A methionine on one helix, with an arginine right beside it, sat at the heart of this site on a DUF3263 domain-containing protein from Rhodococcus. The binder was a nanobody. All structures and effects on binding described here were computed, and none was measured.

Target sequence: MIDDSAIEDMRIIEFARQWLPYGGGTTGDLLVEFGMTPACYIARLDSILAGPTANQLDPNFRDDLRRFVSVRASRPAPTA

Starting nanobody: QVQLQESGGGLVQPGGSLRLSCAASGSIAGVPMVGWYRQAPGKQREPVAISPRGMAIQYAEPVKGRFTISRDNAQNKVYLQMNSLKPEDTAVYYCWLYLGFRSSESWGQGTQVTVSS

Predicted complex (target, then binder):
């Protein structure tokens, strides 16, 4: 069954889709839209990518998103 | 601002079919998610069918196999085909668009679906 958590995950994915080409979105936008810190956002994306939703994403976007998360989850340093 | 108007609701017997339409006042081609929610008397509004771009369509478990969401980007319409209707499907059905962050969502006024013998 679709629930509020699944809808929120889809909103988070859409935020990522919009901002990934531009470096992933700002801390301010994450707080306003989702009430999340960047660390919480990365953790939430990692969780989404580990679940069944990942198989439903466009492959190019999924690969970009996994790379984005991998860099930030394992090394929380600024990226260029 | 996108405005939504539902139509196609009504009274139908169990086992019957209805097709709900949702007319949007602007383009839906780039809209990240479109969907249908419903609210039965005395219950919270619940999602029924969600079509996120770049992902598989999601249905609530009670309607899987019976309901089909679709859209016509050329005419800016979203549809819900409802087959094998049951009394438990009786509710006001709302069209919903998620427009993106900051301009988050748009809702229709709702259309009543009543399934009764």

In the starting model, the binder's M33 and CDR2 loop gathered around that methionine, target M10, while CDR3 reached from target R11 to D29 and E33. Each variant was built on the best design so far, and its mutations were kept only if the prediction improved.

## Variant 1: P32→Y + Y59→G + G100→D

Binder P32 rested on target E14, while Y59 and G100 only grazed target I2 and E33, respectively. With these mutations in place, the modelled binder appeared to fall far short of the starting design. No reliable pose emerged. Replacing a proline and both adding and removing a glycine may have disturbed the loop shapes.

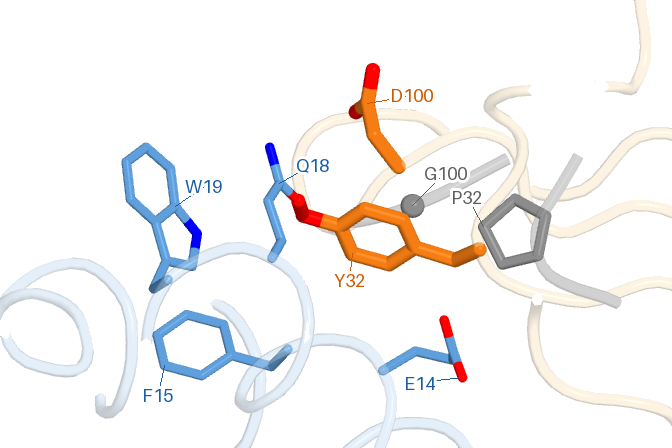
P32→Y and G100→D, with old side chains in gray, new ones in orange and target E14, F15, Q18 and W19 in blue. Here and below, any dashes link polar atoms that lie close in one sampled model; a bond that most other predictions lack is treated as absent in the text.

## Variant 2: I57→P + S103→G

Neither binder residue, I57 in CDR2 or S103 in CDR3, had a lasting contact with the target. The pair, compared with the starting design, was predicted to preserve affinity. The replacements also stayed clear. Contacts shifted elsewhere, including a lost salt bridge between binder R102 and target D29, suggesting that this bridge was dispensable.

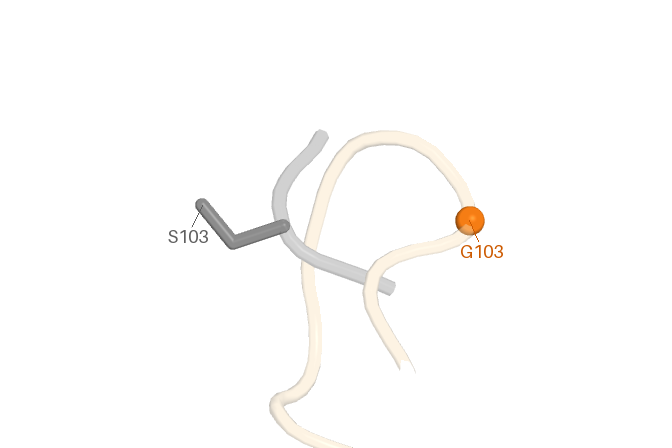
S103→G, with the old binder laid onto the new pose and no target residue close enough to draw.

## Variant 3: A56→G + R102→T

Binder A56 lay against target Q56, and R102 paired with target D29 while its backbone hydrogen-bonded to E33. With both mutations, computed binding came out about equal to the start. G56 made a backbone hydrogen bond to target Q56, and T102 merely brushed E33. Either the arginine contributed little or the new bond offset its loss.

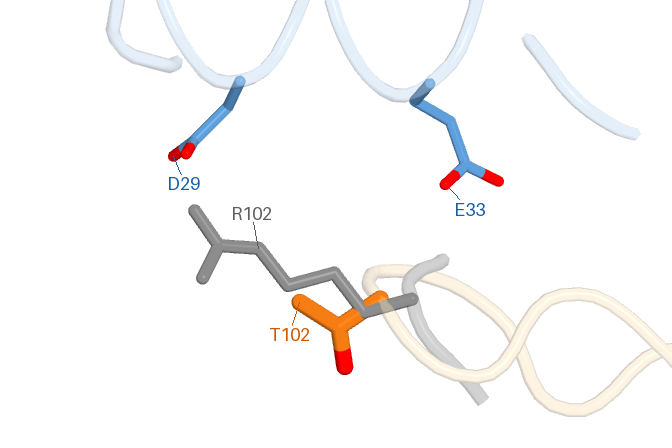
R102→T beside target D29 and E33.

## Variant 4: W96→Q + Y98→D

In CDR3, W96 skimmed target I7 and R11, while Y98 leaned on target R11 and E14 and hydrogen-bonded to E33. Next to the starting design, this variant was predicted to bind worse. Its pose was uncertain, but it gave up aromatic surface and may have brought a negative charge too near the target's glutamates.

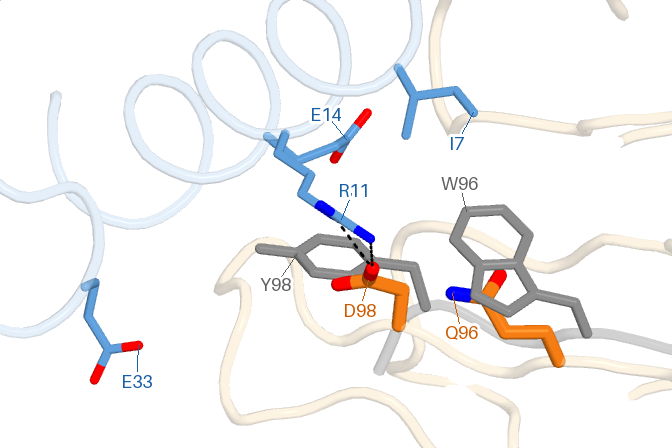
W96→Q and Y98→D with target I7, R11, E14 and E33.

## Variant 5: G54→D + Q58→E

Binder G54 lightly touched target R17, Q56, L57 and D58. Binder Q58 covered target I2 and M10 and hydrogen-bonded to Q56. With both acids in place, the binder appeared to underperform the starting design in the model. It could not be placed reliably. Added negative charge plausibly suited neither the hydrophobic patch nor the acidic target D58.

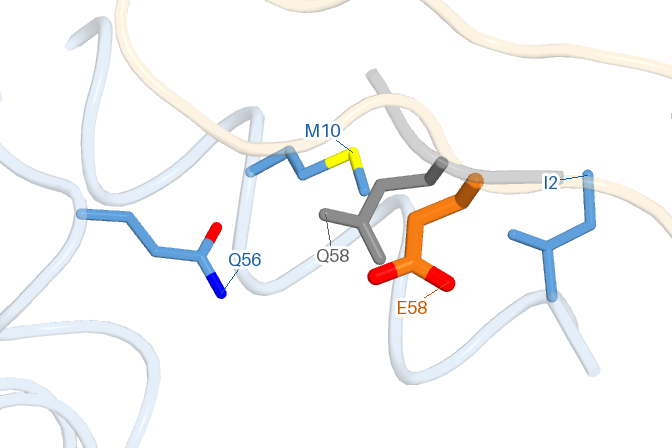
Q58→E with target I2, M10 and Q56.

## Variant 6: A56→I + Y59→I + E105→D

Binder A56 touched target Q56, Y59 grazed target I2, and E105 formed a salt bridge with target R11. These mutations, compared with the starting design, were predicted to enhance affinity, and all were carried forward.

I56 packed against target Q56, and their backbones now hydrogen-bonded. Binder G54 gained a similar bond to target D58, and binder I50 reached target M10. D105 kept the salt bridge, while I59 remained peripheral. Branched isoleucine favors an extended backbone and may have helped align CDR2 with the target, although its effect was not isolated.

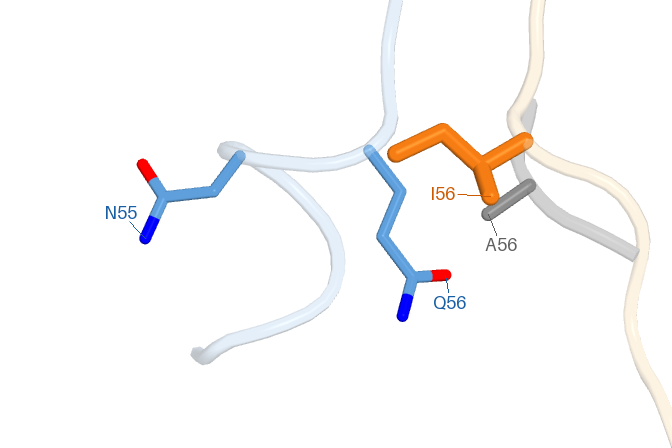
A56→I beside target N55 and Q56.

## Variant 7: F101→Q + D105→L

Binder F101 now rested on target F15 and E33, and D105 paired with target R11. With these mutations, predicted binding came out far weaker than for the best design so far. No dependable pose was found. Removing an aromatic ring and a complementary charge together probably cost CDR3 much of its grip.

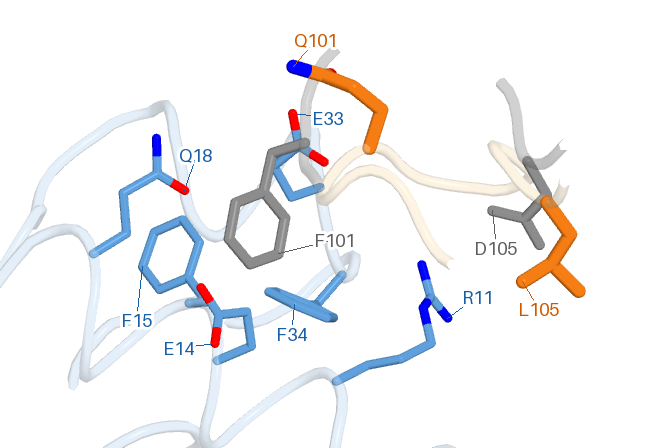
F101→Q and D105→L with target R11, F15, E33 and their neighbors.

## Variant 8: F101→L + D105→S

The same binder residues changed again: the ring on target F15 and E33, and the acid at target R11. Next to the best design so far, this variant was expected to bind worse. L101 still packed against target F15, D29 and E33, but S105 made no stable contact. The missing salt bridge was a likely cost, though leucine may also have been a poor substitute for a ring.

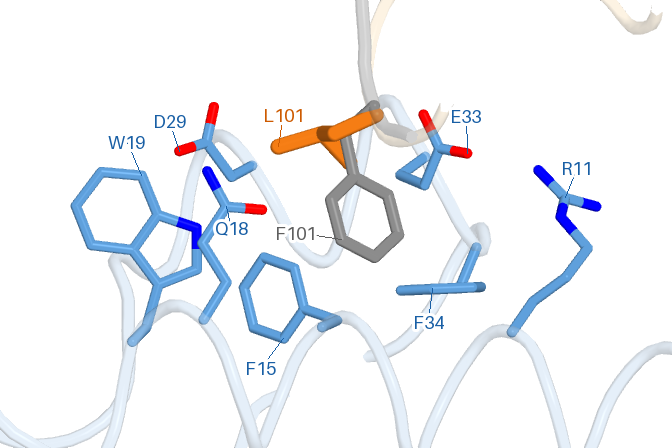
F101→L among target residues including F15, W19, D29 and E33.

## Variant 9: I56→L + F101→P + D105→Y

Binder I56 held target Q56, F101 lay on target F15 and E33, and D105 bridged to target R11. With all three replaced, the modelled binder appeared to trail the best design so far. L56 preserved the local contacts, but P101 met target Q18 instead, and Y105 touched target R11 without balancing its charge. CDR2 also lost some packing on target M10 and I13. The CDR3 mutations seemed the likelier cause.

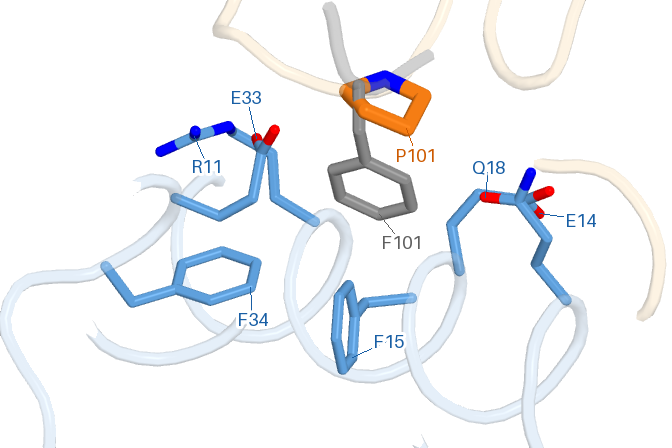
F101→P with target F15, Q18, E33 and nearby residues.

## Variant 10: G54→R + Q58→L + I59→Y

Binder G54 shared a backbone hydrogen bond with target D58. Binder Q58 contacted target I2, M10 and Q56, and I59 brushed target I2. The combination, compared with the best design so far, was predicted to reduce affinity. R54 put a positive charge near target R17, while L58 kept the packing but lost the hydrogen bond to target Q56. Repulsion and poorer hydrogen bonding could both have contributed.

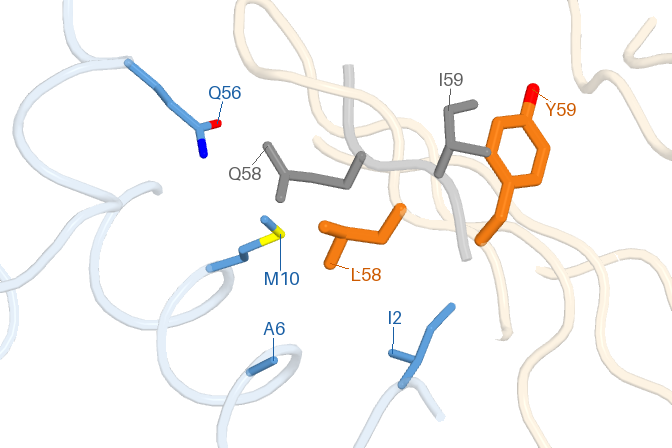
Q58→L and I59→Y with target I2, A6, M10 and Q56.

## Variant 11: I56→Y + I59→V + D105→N

Binder I56 paired backbones with target Q56, I59 grazed target I2, and D105 engaged target R11. With these mutations, computed binding came out weaker than for the best design so far. Y56 still touched and hydrogen-bonded to target Q56, but the backbone pairings with Q56 and D58 disappeared. Neutral N105 let go of target R11 despite being aspartate's size, suggesting that this contact depended on charge.

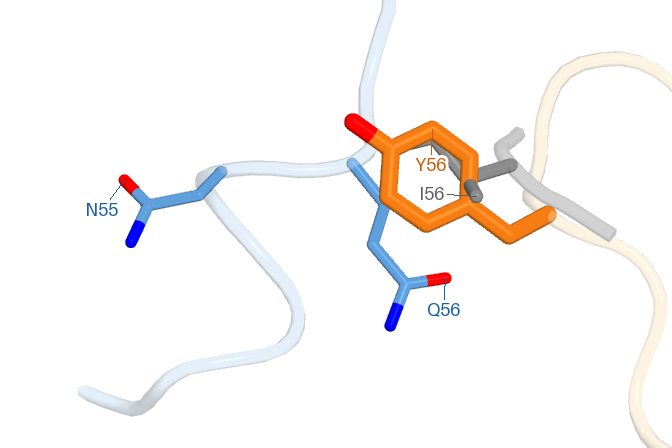
I56→Y next to target N55 and Q56.

## Variant 12: P52→F + G54→Y

Binder P52 sat on target M10, and the backbone of G54 bonded to target D58. Next to the best design so far, this variant was predicted to bind far worse. F52 still touched target M10, but binder I50 and M55 lost it. Y54 lay against target R17, L57 and D58, hydrogen-bonding to R17 and giving up the backbone pairing. Adding both rings around binder R53 may have crowded the loop out of position.

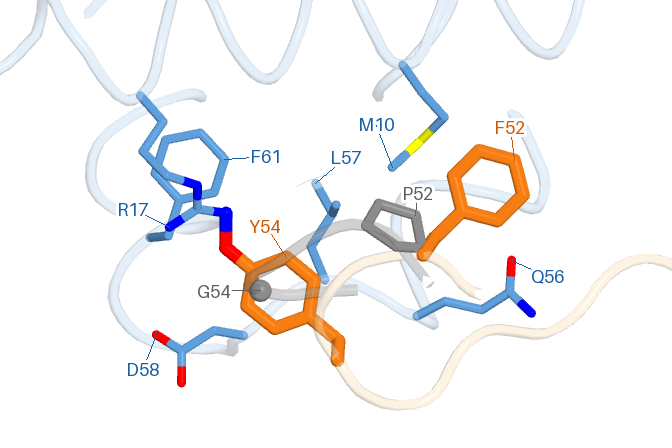
P52→F and G54→Y with target M10, R17, Q56, L57, D58 and F61.

## Variant 13: I59→L + Y98→G

Binder I59 hardly reached target I2, whereas Y98 pressed against target R11 and E14. With these mutations in place, the binder appeared to underperform the best design so far in the prediction. L59 stayed peripheral, G98 only skimmed target R11, and binder F101 came off target F15. A new backbone hydrogen bond from binder L99 to target R11 apparently could not make up for the missing ring.

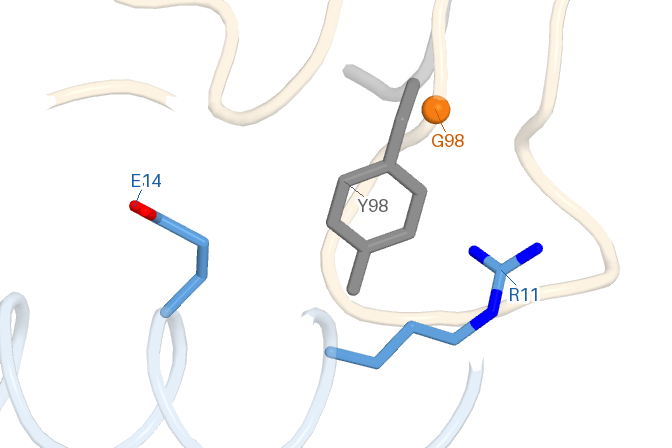
Y98→G beside target R11 and E14.

## Variant 14: R53→S + G54→Y

Binder R53 formed a salt bridge with target E14 and a backbone hydrogen bond to target R17, but also sat near R17's like charge. Binder G54 paired backbones with target D58. The two mutations, compared with the best design so far, were predicted to enhance affinity, and both were kept.

S53 made only glancing contacts. Y54 settled among target M10, I13, E14, R17, L57 and F61, hydrogen-bonding to the backbone of M10 and retaining the D58 pairing. The same tyrosine had fared badly in variant 12, so its neighbors mattered. Keeping P52, shrinking R53, or both probably let the ring enter this pocket.

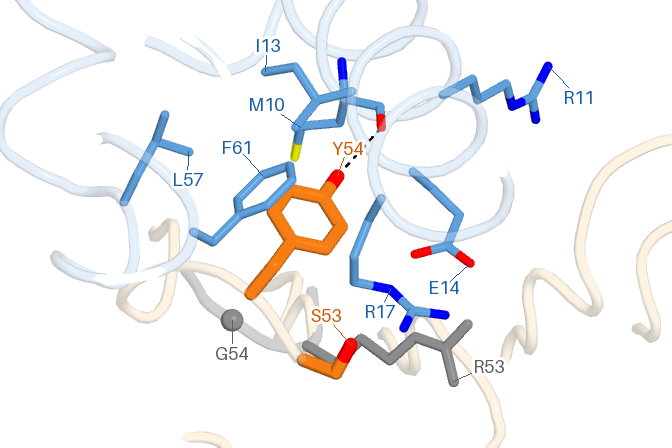
R53→S and G54→Y with target M10, I13, E14, R17, L57 and F61.

## Variant 15: Y54→F + F101→H

Binder Y54 filled that pocket, and F101 now touched target F15, Q18, W19 and E33. With both mutations, predicted binding came out stronger than for the best design so far, and the pair was carried forward.

F54 kept most of the packing and the backbone bond to target D58, so tyrosine's hydroxyl seemed unnecessary. H101 lay against target F15, W19, D29 and E33 and gained a hydrogen bond to W19. A polar ring may have suited this mixed aromatic and acidic surface, though neither mutation was tested alone.

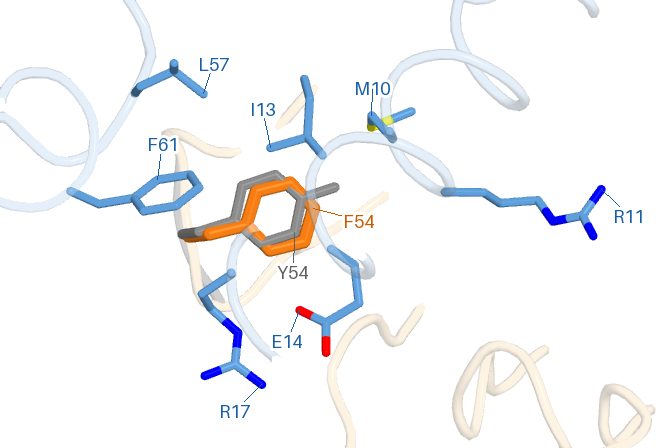
Y54→F among target M10, I13, E14, R17, L57 and F61.

## Variant 16: M55→I + Q58→L

Binder M55 nestled against target M10, Q56 and L57. Binder Q58 covered target I2 and M10 and hydrogen-bonded to Q56. Next to the best design so far, this variant was predicted to bind far worse. It yielded no trustworthy pose. Branched isoleucine may not have fitted where flexible methionine did, and leucine's side chain could not supply glutamine's hydrogen bond.

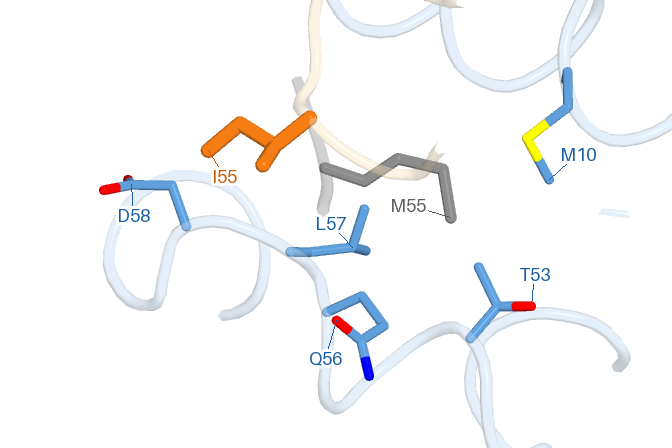
M55→I with target M10, T53, Q56, L57 and D58.

## What the target wanted

Variant 15 was the best design overall, with a confidently modelled interface and far better predicted binding than the start. It carried R53→S + G54→F + A56→I + Y59→I + F101→H + E105→D.

Final nanobody: QVQLQESGGGLVQPGGSLRLSCAASGSIAGVPMVGWYRQAPGKQREPVAISPSFMIIQIAEPVKGRFTISRDNAQNKVYLQMNSLKPEDTAVYYCWLYLGHRSSDSWGQGTQVTVSS

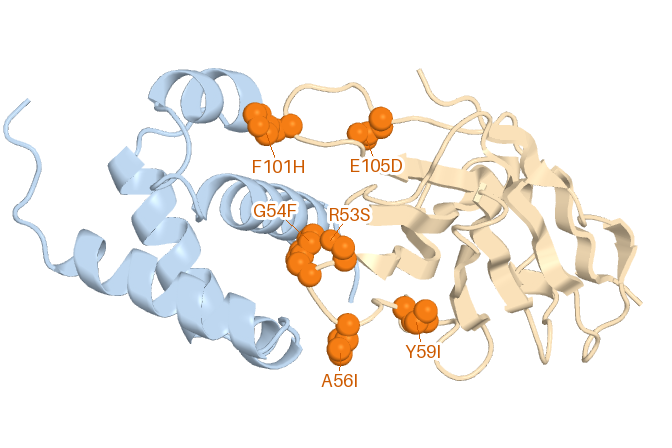
The final complex, with the target pale blue, the binder pale orange and the side chains changed from the start as orange spheres.

The predictions favored close packing around target M10, supplied by binder M33, I50, F54, M55 and Q58. They favored an aromatic ring at binder position 54, accompanied by proline at 52 and a small serine at 53, and backbone pairing from binder 54 and 56 to target D58 and Q56. The best model had isoleucine at 56, flexible methionine at 55 and hydrogen-bonding glutamine at 58.

In CDR3, the predictions favored tyrosine at 98 against target R11 and E14, and a ring at 101, with histidine able to bond to target W19. An acid at binder 105 looked worth keeping, since every variant that removed it fell behind, although its salt bridge was not among the final contacts. Binder 57, 102 and 103 tolerated the changes tried.

Because mutations always came in groups, the warnings are inferences. The predictions argued against charged residues at binder 54, bulky rings at 52 and 54 together, replacing the glutamine at 58, and stripping the rings from 98 or 101.